# A nanobody against an alphaproteobacterial lipoprotein

The site on this lipoprotein from Alphaproteobacteria mixes charged, greasy and nearly bare surface. A short helix and the loop after it display long, flexible arginines close to alanines that offer little to grip, while neighbouring strands present hydrophobic side chains. A binder has to accommodate the charges, cover the nonpolar surface and satisfy any backbone groups it buries, all in a single pose.

Target sequence: MRPFTTAVAALALGLVSACTEPPATPAASSQTSAQAGMQGTPIEFRVVADSGNPSSCQRFDAALSRVHTLTRTGATASLTSAGGISSTMTQTSPNVFTTNYSLGGTTLNVVADASTSPKTLQVREAKLGCRWHAVAP

Starting nanobody (VHH): EVQLVESGGGVVQPGGSLRLSCAASGSNFIILISAWYRQAPGKQRELVALISRRGRTESADSVKGRFTISRVNAKDTVYLQMNSLRPEDTALYYCYMIVRRGGELDEYWGQGTLVTVSS

Structure prediction before any mutation:
């Protein structure tokens, strides 16, 4: 049992008003166009189920045995499946991204490793022992 | 809680057509993926076709060009149009949906509707 830390919203006070209006300059808008291109090149992973999975693992194929596109942005990444499920991933070491998401009360662990060639994506469900993988150049 | 109800199964001759329907009912859910699976006697359940929230479809190679999945979002209903049916399409067909409810992803199965293709 873990205690949850209660966030204390202390508030109060009289303000020092933030009287700073941001200067509205059109020149800052051109940097917005460059920032819109800051996403890394998308990596497409065609995920397949590992051989030897128990047959009960097939229920996850609609979500998992699809193309998943990894788009990296700095220390985070977005992984979007062709089925429309999207997850934010966290970098756990250089160019290695992880997330967990729950489907029907089942936790799926996802690791995308873009630090090697070929790049890999692996999905594991530990209770049933289900695994999926993909390789990308 | 979401319930899926299939209909449209039956007996048809080879070359015939059937249209399966699956209606989802419940409260406070958004369908992300709808799919049809089938299971023939003595075989493992297999994915037949799916449709995503944005309308992208995928089909098994064995049914491509013959089966079309579609949906009507206002009715929370997905359809499988099955044309040019063959005896190997004989199976129990299951509706399957992945939904978002309250920030969680849940999966639901229908009870199955039987399709028999024989002369």
């Amino acid at each position: 049992m873990r205690p949850f830390t209660t966030a204390v919203a202390a508030l109060a006070l009289g303000l020092v008003s933030a009287c700073t209006e941001p200067p509205a300059t059109p020149a800052a808008s051109s940097q917005t166009s460059a920032q819109a291109g800051m996403q890394g090149t998308p990596i497409e992973f065609r995920v397949v189920a590992d051989s030897g999975n128990p047959s009960s693992c097939q229920r996850f194929d609609a979500a998992l045995s699809r193309v998943h596109t990894l788009t990296r942005t700095g220390a985070t990444a977005s992984l979007t499946s062709a089925g429309g499920i999207s997850s934010t991933m966290t970098q756990t070491s250089p160019n290695v991204f992880t997330t967990n998401y729950s489907l029907g009360g089942t936790t799926l662990n996802v690791v995308a490793d873009a630090s090697t060639s070929p790049k890999t994506l692996q999905v594991r469900e530990a209770k049933l022992g289900c695994r999926w993988h993909a390789v990308a150049p | 809680e979401v319930q899926l109800v299939e209909s449209g199964g039956g007996v048809v001759q080879p070359g015939g057509s059937l249209r399966l329907s699956c209606a989802a009912s419940g409260s406070n859910f958004i369908i992300l993926i709808s799919a049809w699976y089938r299971q023939a006697p003595g075989k493992q359940r297999e994915l037949v076709a799916l449709i995503s929230r944005r309308g992208r479809t995928e089909s098994a190679d064995s049914v491509k060009g013959r089966f079309t999945i579609s949906r009507v979002n206002a009715k929370d209903t997905v359809y499988l149009q099955m044309n040019s049916l063959r005896p190997e399409d004989t199976a129990l067909y299951y509706c399957y949906m992945i939904v978002r409810r309250g920030g969680e992803l849940d999966e639901y199965w229908g009870q199955g509707t039987l399709v028999t293709v024989s002369s």

Every structure and every effect on binding described here comes from computation, not experiment. Numbering is sequential along each chain and follows no antibody scheme.

In the starting model, binder Y37, Q44, Y96 and W109 lie along the target helix around Q58, R59 and A62. Binder E107 and E58 form salt bridges with target R59 and R66, respectively, and binder I33, I98 and L105 cover the target's strand residues I85, Y101 and L103. All mutations are in the binder, and each round is compared with the reference, the best design up to that point.

## CDR1 and the CDR3 contact with the strands

Round 1 makes I31→T in CDR1, and predicted affinity increases. Neither isoleucine nor threonine keeps a lasting contact with the target. Elsewhere, framework Y37 gains hydrogen bonds to the backbone of target Q58 and R59. The effect therefore looks indirect, perhaps a small change in how the binder sits on the helix. T31 enters the reference.

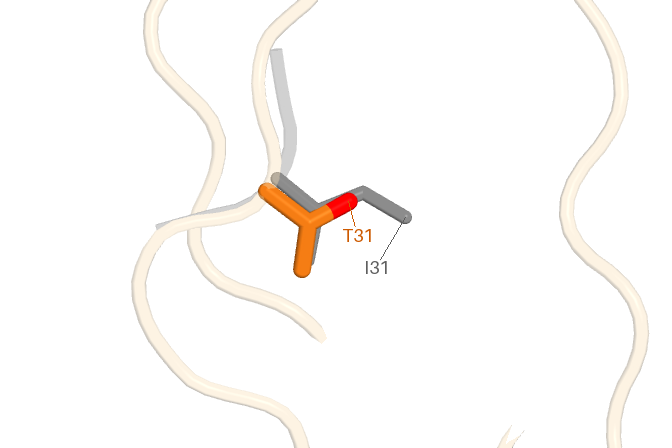
I31→T, with no target residue near enough to draw; close-ups show the old side chain in gray, the new one in orange and target residues in blue. In every panel, a dashed line is a polar contact in that particular model; the text counts only contacts that most of the models share.

In round 2, L105→V in CDR3 is predicted to impair binding. Leucine rests against target Y101 and L103 and makes a backbone-to-backbone hydrogen bond with G104, whereas valine only grazes this stretch. Binder L32 picks up target I85, but Y37 loses its bond to the target R59 backbone. The shorter side chain, branched next to the backbone, probably cannot reach across the patch. L105 stays.

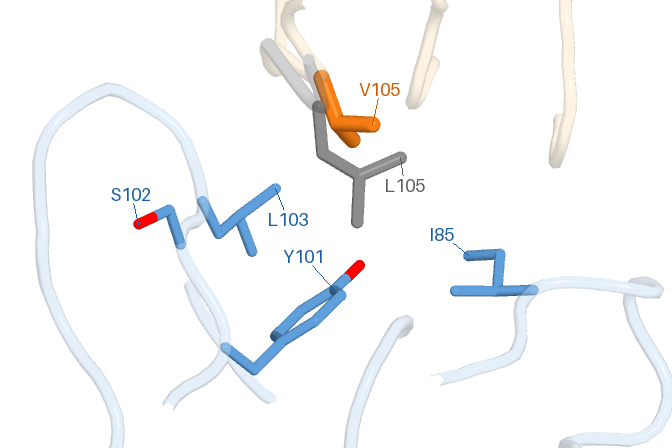
L105→V beside target I85, Y101, S102 and L103.

## The acids opposite the arginines

Round 3 combines E58→D/E107→D, and the variant is predicted to bind more tightly. In CDR2, D58 gives up the salt bridge and side-chain contact that glutamate has with target R66. In CDR3, D107 retains the salt bridge to target R59 and adds contact with L103, while binder I98 loses target I85. The contacts look more favorable at 107, but this round cannot separate the mutations. Both are carried forward.

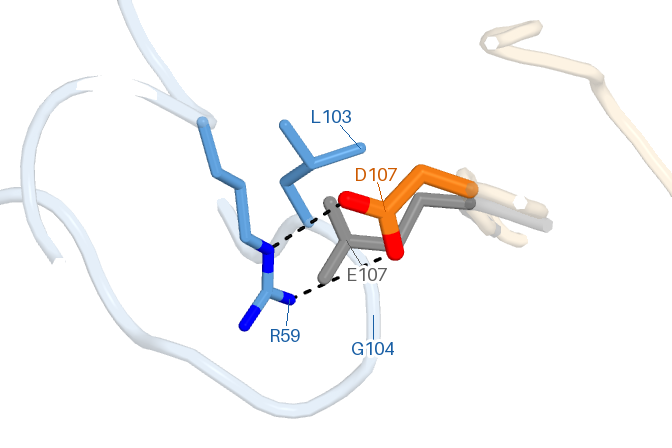
E107→D with target R59, L103 and G104.

## CDR1 and CDR3 around the helix

L32→Q in CDR1, round 4, leaves predicted affinity essentially unchanged. Leucine only skims target G83 and I85, and glutamine skims G83, while binder I98 regains I85. Such a peripheral position apparently does not need to be hydrophobic. The reference keeps L32.

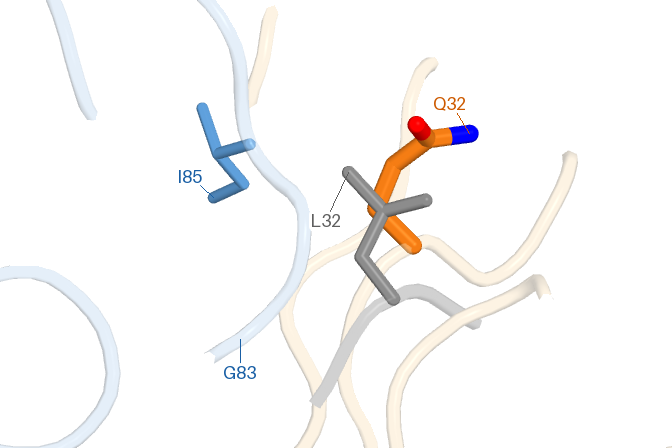
L32→Q near target G83 and I85.

With A35→S in CDR1, round 5, predicted affinity decreases sharply. Both residues make only glancing contact with target A62, but binder Y37 loses its hydrogen bond to the target R59 backbone and binder Q44 loses contact with target S55. One possible reading is that a hydroxyl fits poorly beside the methyl group of A62 and disturbs the seating along the helix. Alanine is retained.

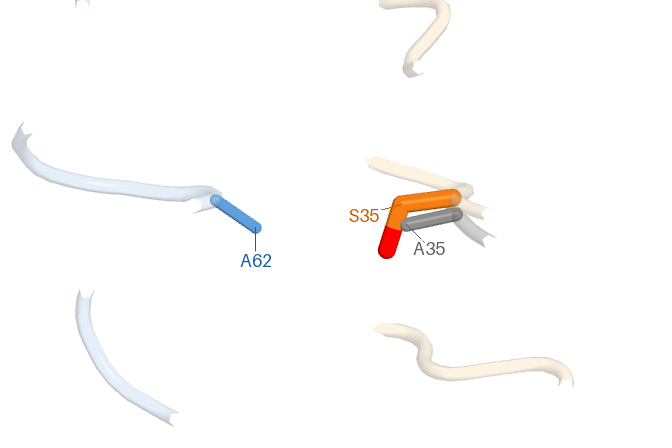
A35→S opposite target A62.

Round 6 tries I98→S in CDR3, which is predicted to impair binding severely. Isoleucine lies against target A63 and L103, linking the helix to the strands. The serine variant cannot be placed reliably on the target, so its contacts are unknown. A small polar residue would presumably leave this nonpolar junction unfilled, and I98 remains.

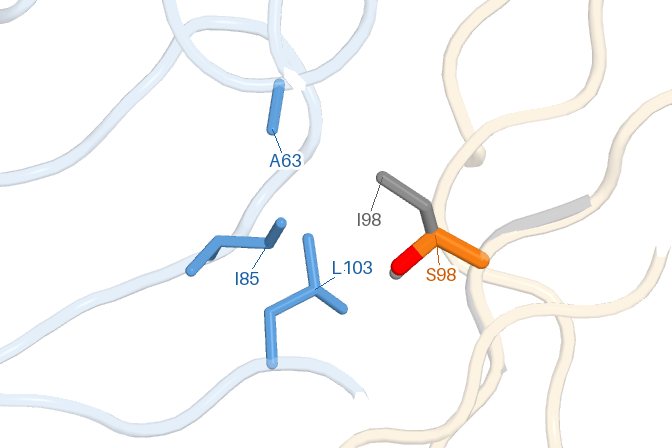
I98→S with target A63, I85 and L103, the variant laid onto the earlier design's pose.

The Y96→V variant of round 7, also in CDR3, is predicted to bind much more weakly. Tyrosine hydrogen-bonds to the backbone of target R59 and covers A62, while valine holds no persistent contact. Binder I98 trades target L103 for A62, I33 loses A62, and Y37 loses its bond to the R59 backbone. Removing both ring and hydroxyl seems to unsettle the surrounding interface. The reference is unchanged.

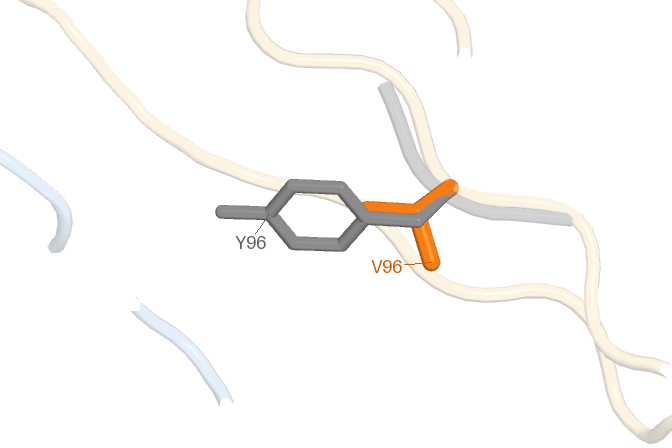
Y96→V, with the old binder laid onto the new pose and no target residue near enough to draw.

## CDR2 and the hydrophobic surface beside it

Round 8 pairs L32→E/L50→Y, and predicted affinity decreases steeply. Position 32 stays at the fringe of target G83 and I85. In CDR2, L50 touches both target A62 and R66, whereas tyrosine lies along R66 and hydrogen-bonds to it but leaves A62. Binder R56 gains a bond to the target A82 backbone, and L105 loses target L103. The new hydrogen bonds evidently do not make up for the rest, although the bulkier ring and the added charge cannot be judged separately. Neither mutation is kept.

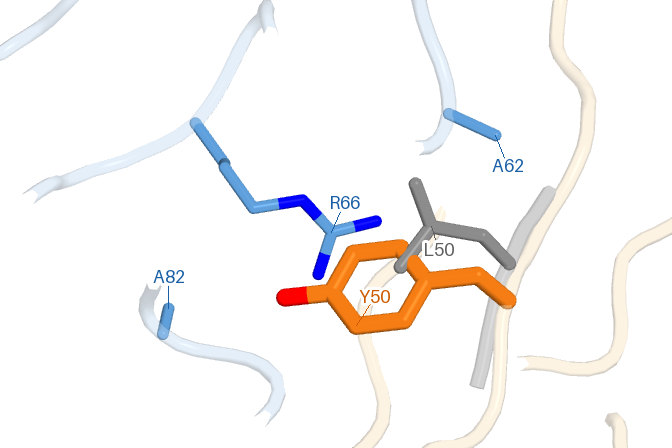
L50→Y with target A62, R66 and A82.

In round 9, L50→I/D107→G is predicted to impair binding heavily. In the reference, L50 spans target A62 and R66, and D107 pairs with target R59 and touches L103. No dependable binding mode emerges for the variant. Glycine removes a carboxylate and loosens the backbone, while isoleucine moves a branch point, so either or both could be responsible. L50 and D107 stay.

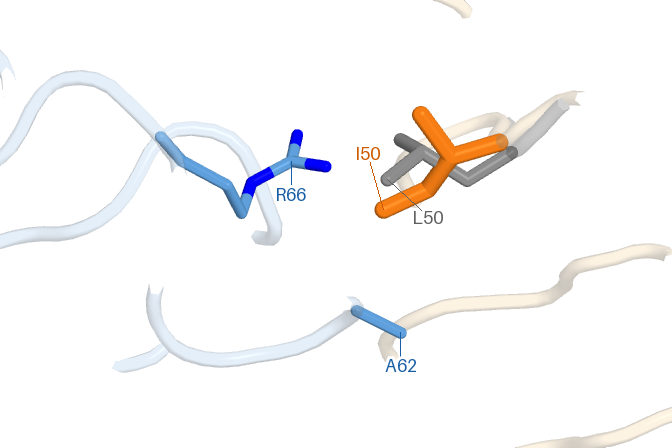
L50→I beside target A62 and R66.

L105→F, in round 10, is predicted to weaken binding. Phenylalanine preserves leucine's contacts with target I85 and L103 and the backbone hydrogen bond to G104, so the contacts do not explain the loss. Since valine also falls short, leucine's particular size and shape may matter more than hydrophobicity alone. It remains in the reference.

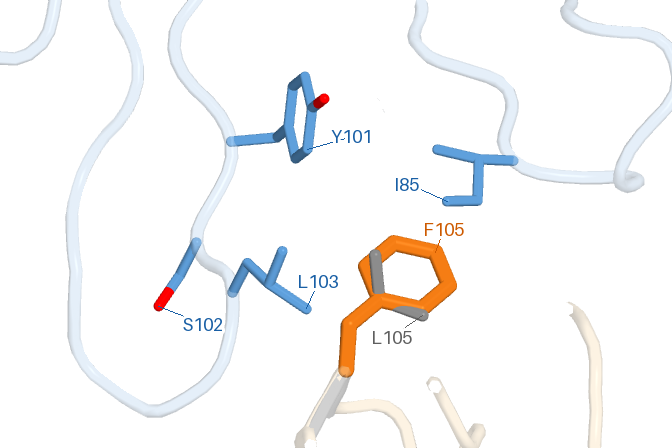
L105→F among target I85, Y101, S102 and L103.

For I33→W in CDR1, round 11, predicted affinity decreases greatly. Isoleucine sits against target A62 and G83, small residues that allow a close approach, and the tryptophan variant has no trustworthy modelled pose. The indole is probably too large for this space. I33 is retained.

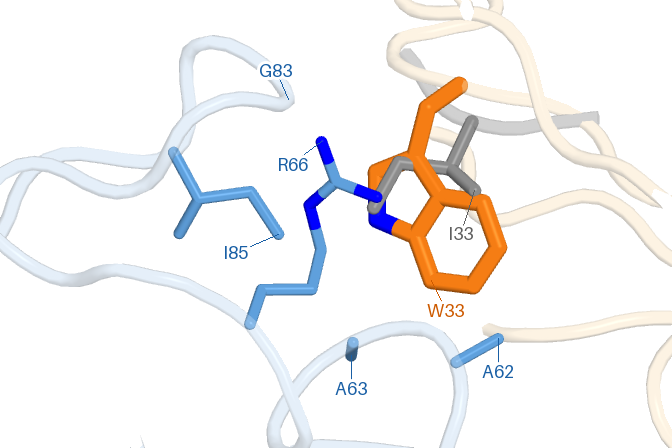
I33→W with target A62, A63, R66, G83 and I85.

## The helix face and the loops that flank it

Round 12 introduces R56→Y in CDR2, which is predicted to improve binding. Arginine merely brushes target R66 and A82, whereas tyrosine settles against both. The change removes a positive charge near another arginine and supplies a flat surface to lie against, and either could help. Y56 joins the reference.

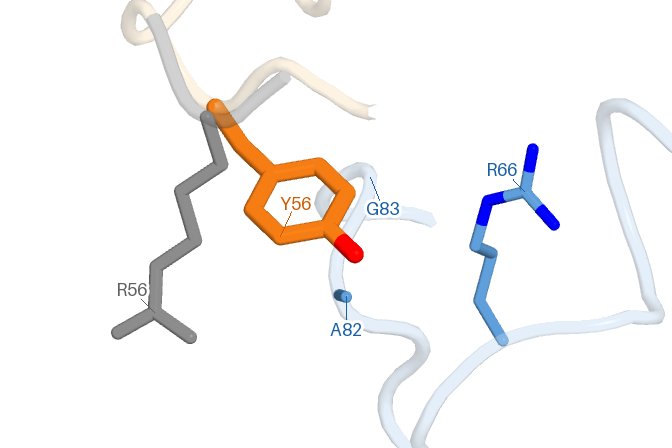
R56→Y beside target R66, A82 and G83.

With Y96→F in round 13, the binder is predicted to bind far more weakly. Tyrosine contacts target R59 and A62 and hydrogen-bonds to the R59 backbone, and the phenylalanine variant cannot be positioned with any certainty. Only the hydroxyl differs, which suggests that this hydrogen bond anchors the pose and that the ring alone is not enough. Y96 stays.

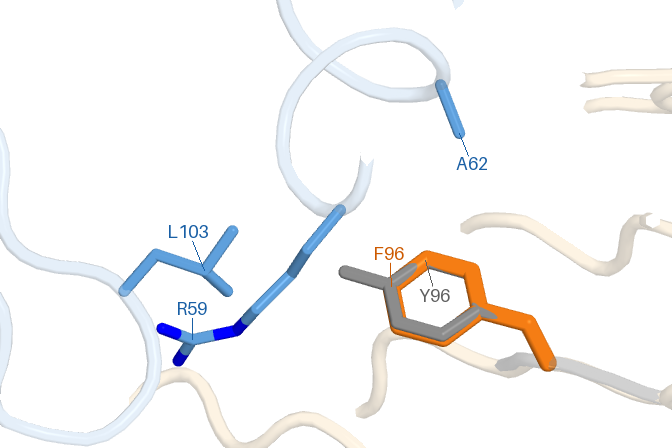
Y96→F with target R59, A62 and L103, the variant laid onto the earlier design's pose.

Round 14 makes Y56→L/Y96→I, and predicted affinity decreases drastically. The reference tyrosines contact target R66 and A82 from position 56, and R59 and A62 from position 96. The variant yields no reliable complex. Losing the Y96 hydroxyl could be sufficient, given the valine and phenylalanine results, so the round says little about leucine at 56. Both tyrosines are kept.

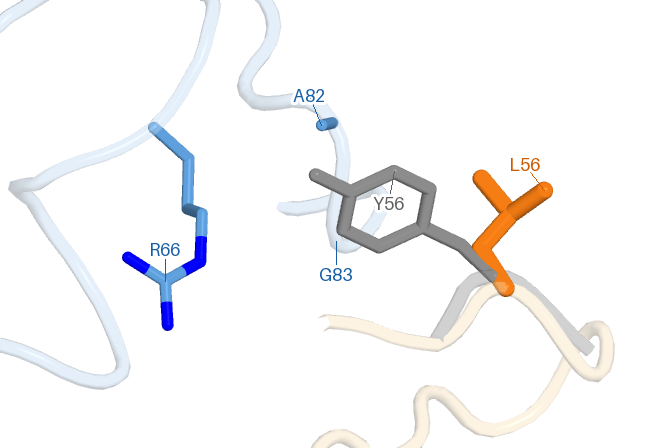
Y56→L with target R66, A82 and G83, the variant laid onto the earlier design's pose.

In round 15, D58→E restores the starting residue and is predicted to improve binding. In the current reference, D58 is modelled touching target R66 and forming a salt bridge with it. Glutamate keeps the salt bridge, while binder Y56 loses R66 and binder L47 loses target D61. The contacts do not readily explain the gain, though a longer arm may reach the arginine with less strain. The result hints that D107 supplied the benefit in round 3, but the background now differs at 56. E58 is carried forward.

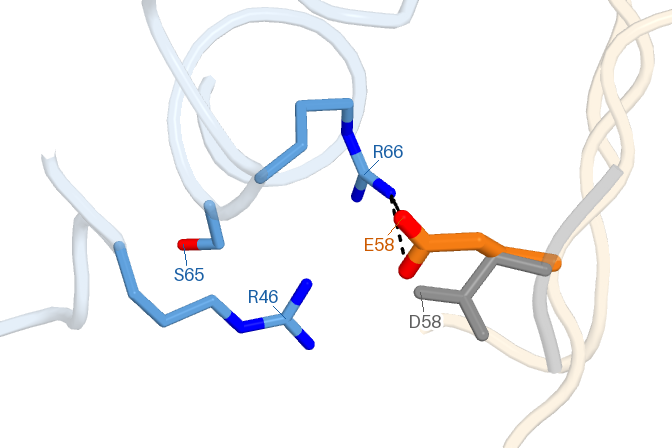
D58→E with target R46, S65 and R66.

Round 16 tests L32→S in CDR1, and the variant is predicted to bind more weakly. Both side chains only skim target G83, but the neighbouring binder I33 loses its contact with that glycine. Because glutamine is tolerated, polarity alone is an unlikely cause, and a longer side chain may help hold the loop in shape. L32 is retained.

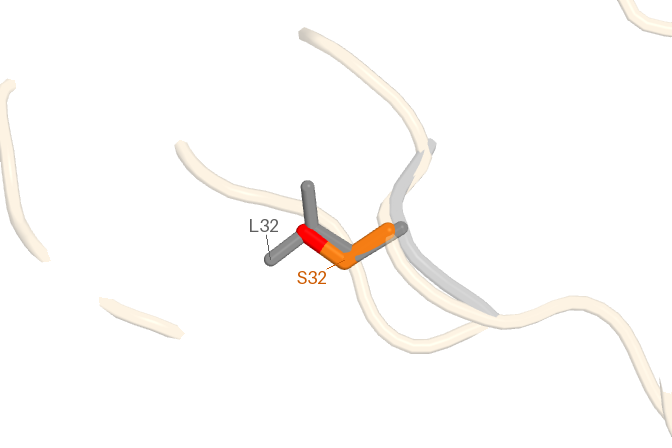
L32→S, with no target residue near enough to draw.

## What the target favors

The best design overall is the reference from round 15, which differs from the start by I31→T/R56→Y/E107→D. It is predicted to bind much more tightly than the starting nanobody, and its interface is modelled with confidence.

Final sequence: EVQLVESGGGVVQPGGSLRLSCAASGSNFITLISAWYRQAPGKQRELVALISRRGYTESADSVKGRFTISRVNAKDTVYLQMNSLRPEDTALYYCYMIVRRGGELDDYWGQGTLVTVSS

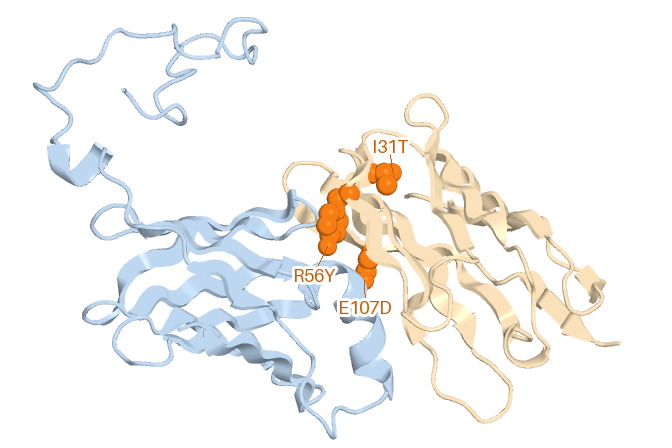
The final complex, with the target in pale blue, the binder in pale orange and side chains that differ from the start as orange spheres.

Along the target helix, the predictions favor tyrosines that hydrogen-bond to the backbone. Binder Y96 is lost at great cost even to phenylalanine. Y37, supported by Q44 and W109, also lines the helix, although these framework positions are not varied here. The surface formed by target A62, A63, G83, I85 and L103 favors medium-sized aliphatic residues: I33, I98 and L105 on the binder, with alanine at 35. L50 also touches it, but is only tested in combinations.

Each of the target arginines R59 and R66 is best met by an acid in these predictions, aspartate at binder 107 and glutamate at 58. Tyrosine is preferred to arginine at 56, beside target A82, and threonine to isoleucine at 31, away from direct contact.

The predictions argue against removing the hydroxyl at binder 96, placing serine at 32, 35 or 98, crowding 33 with tryptophan, and exchanging L105 for either the smaller valine or the larger phenylalanine.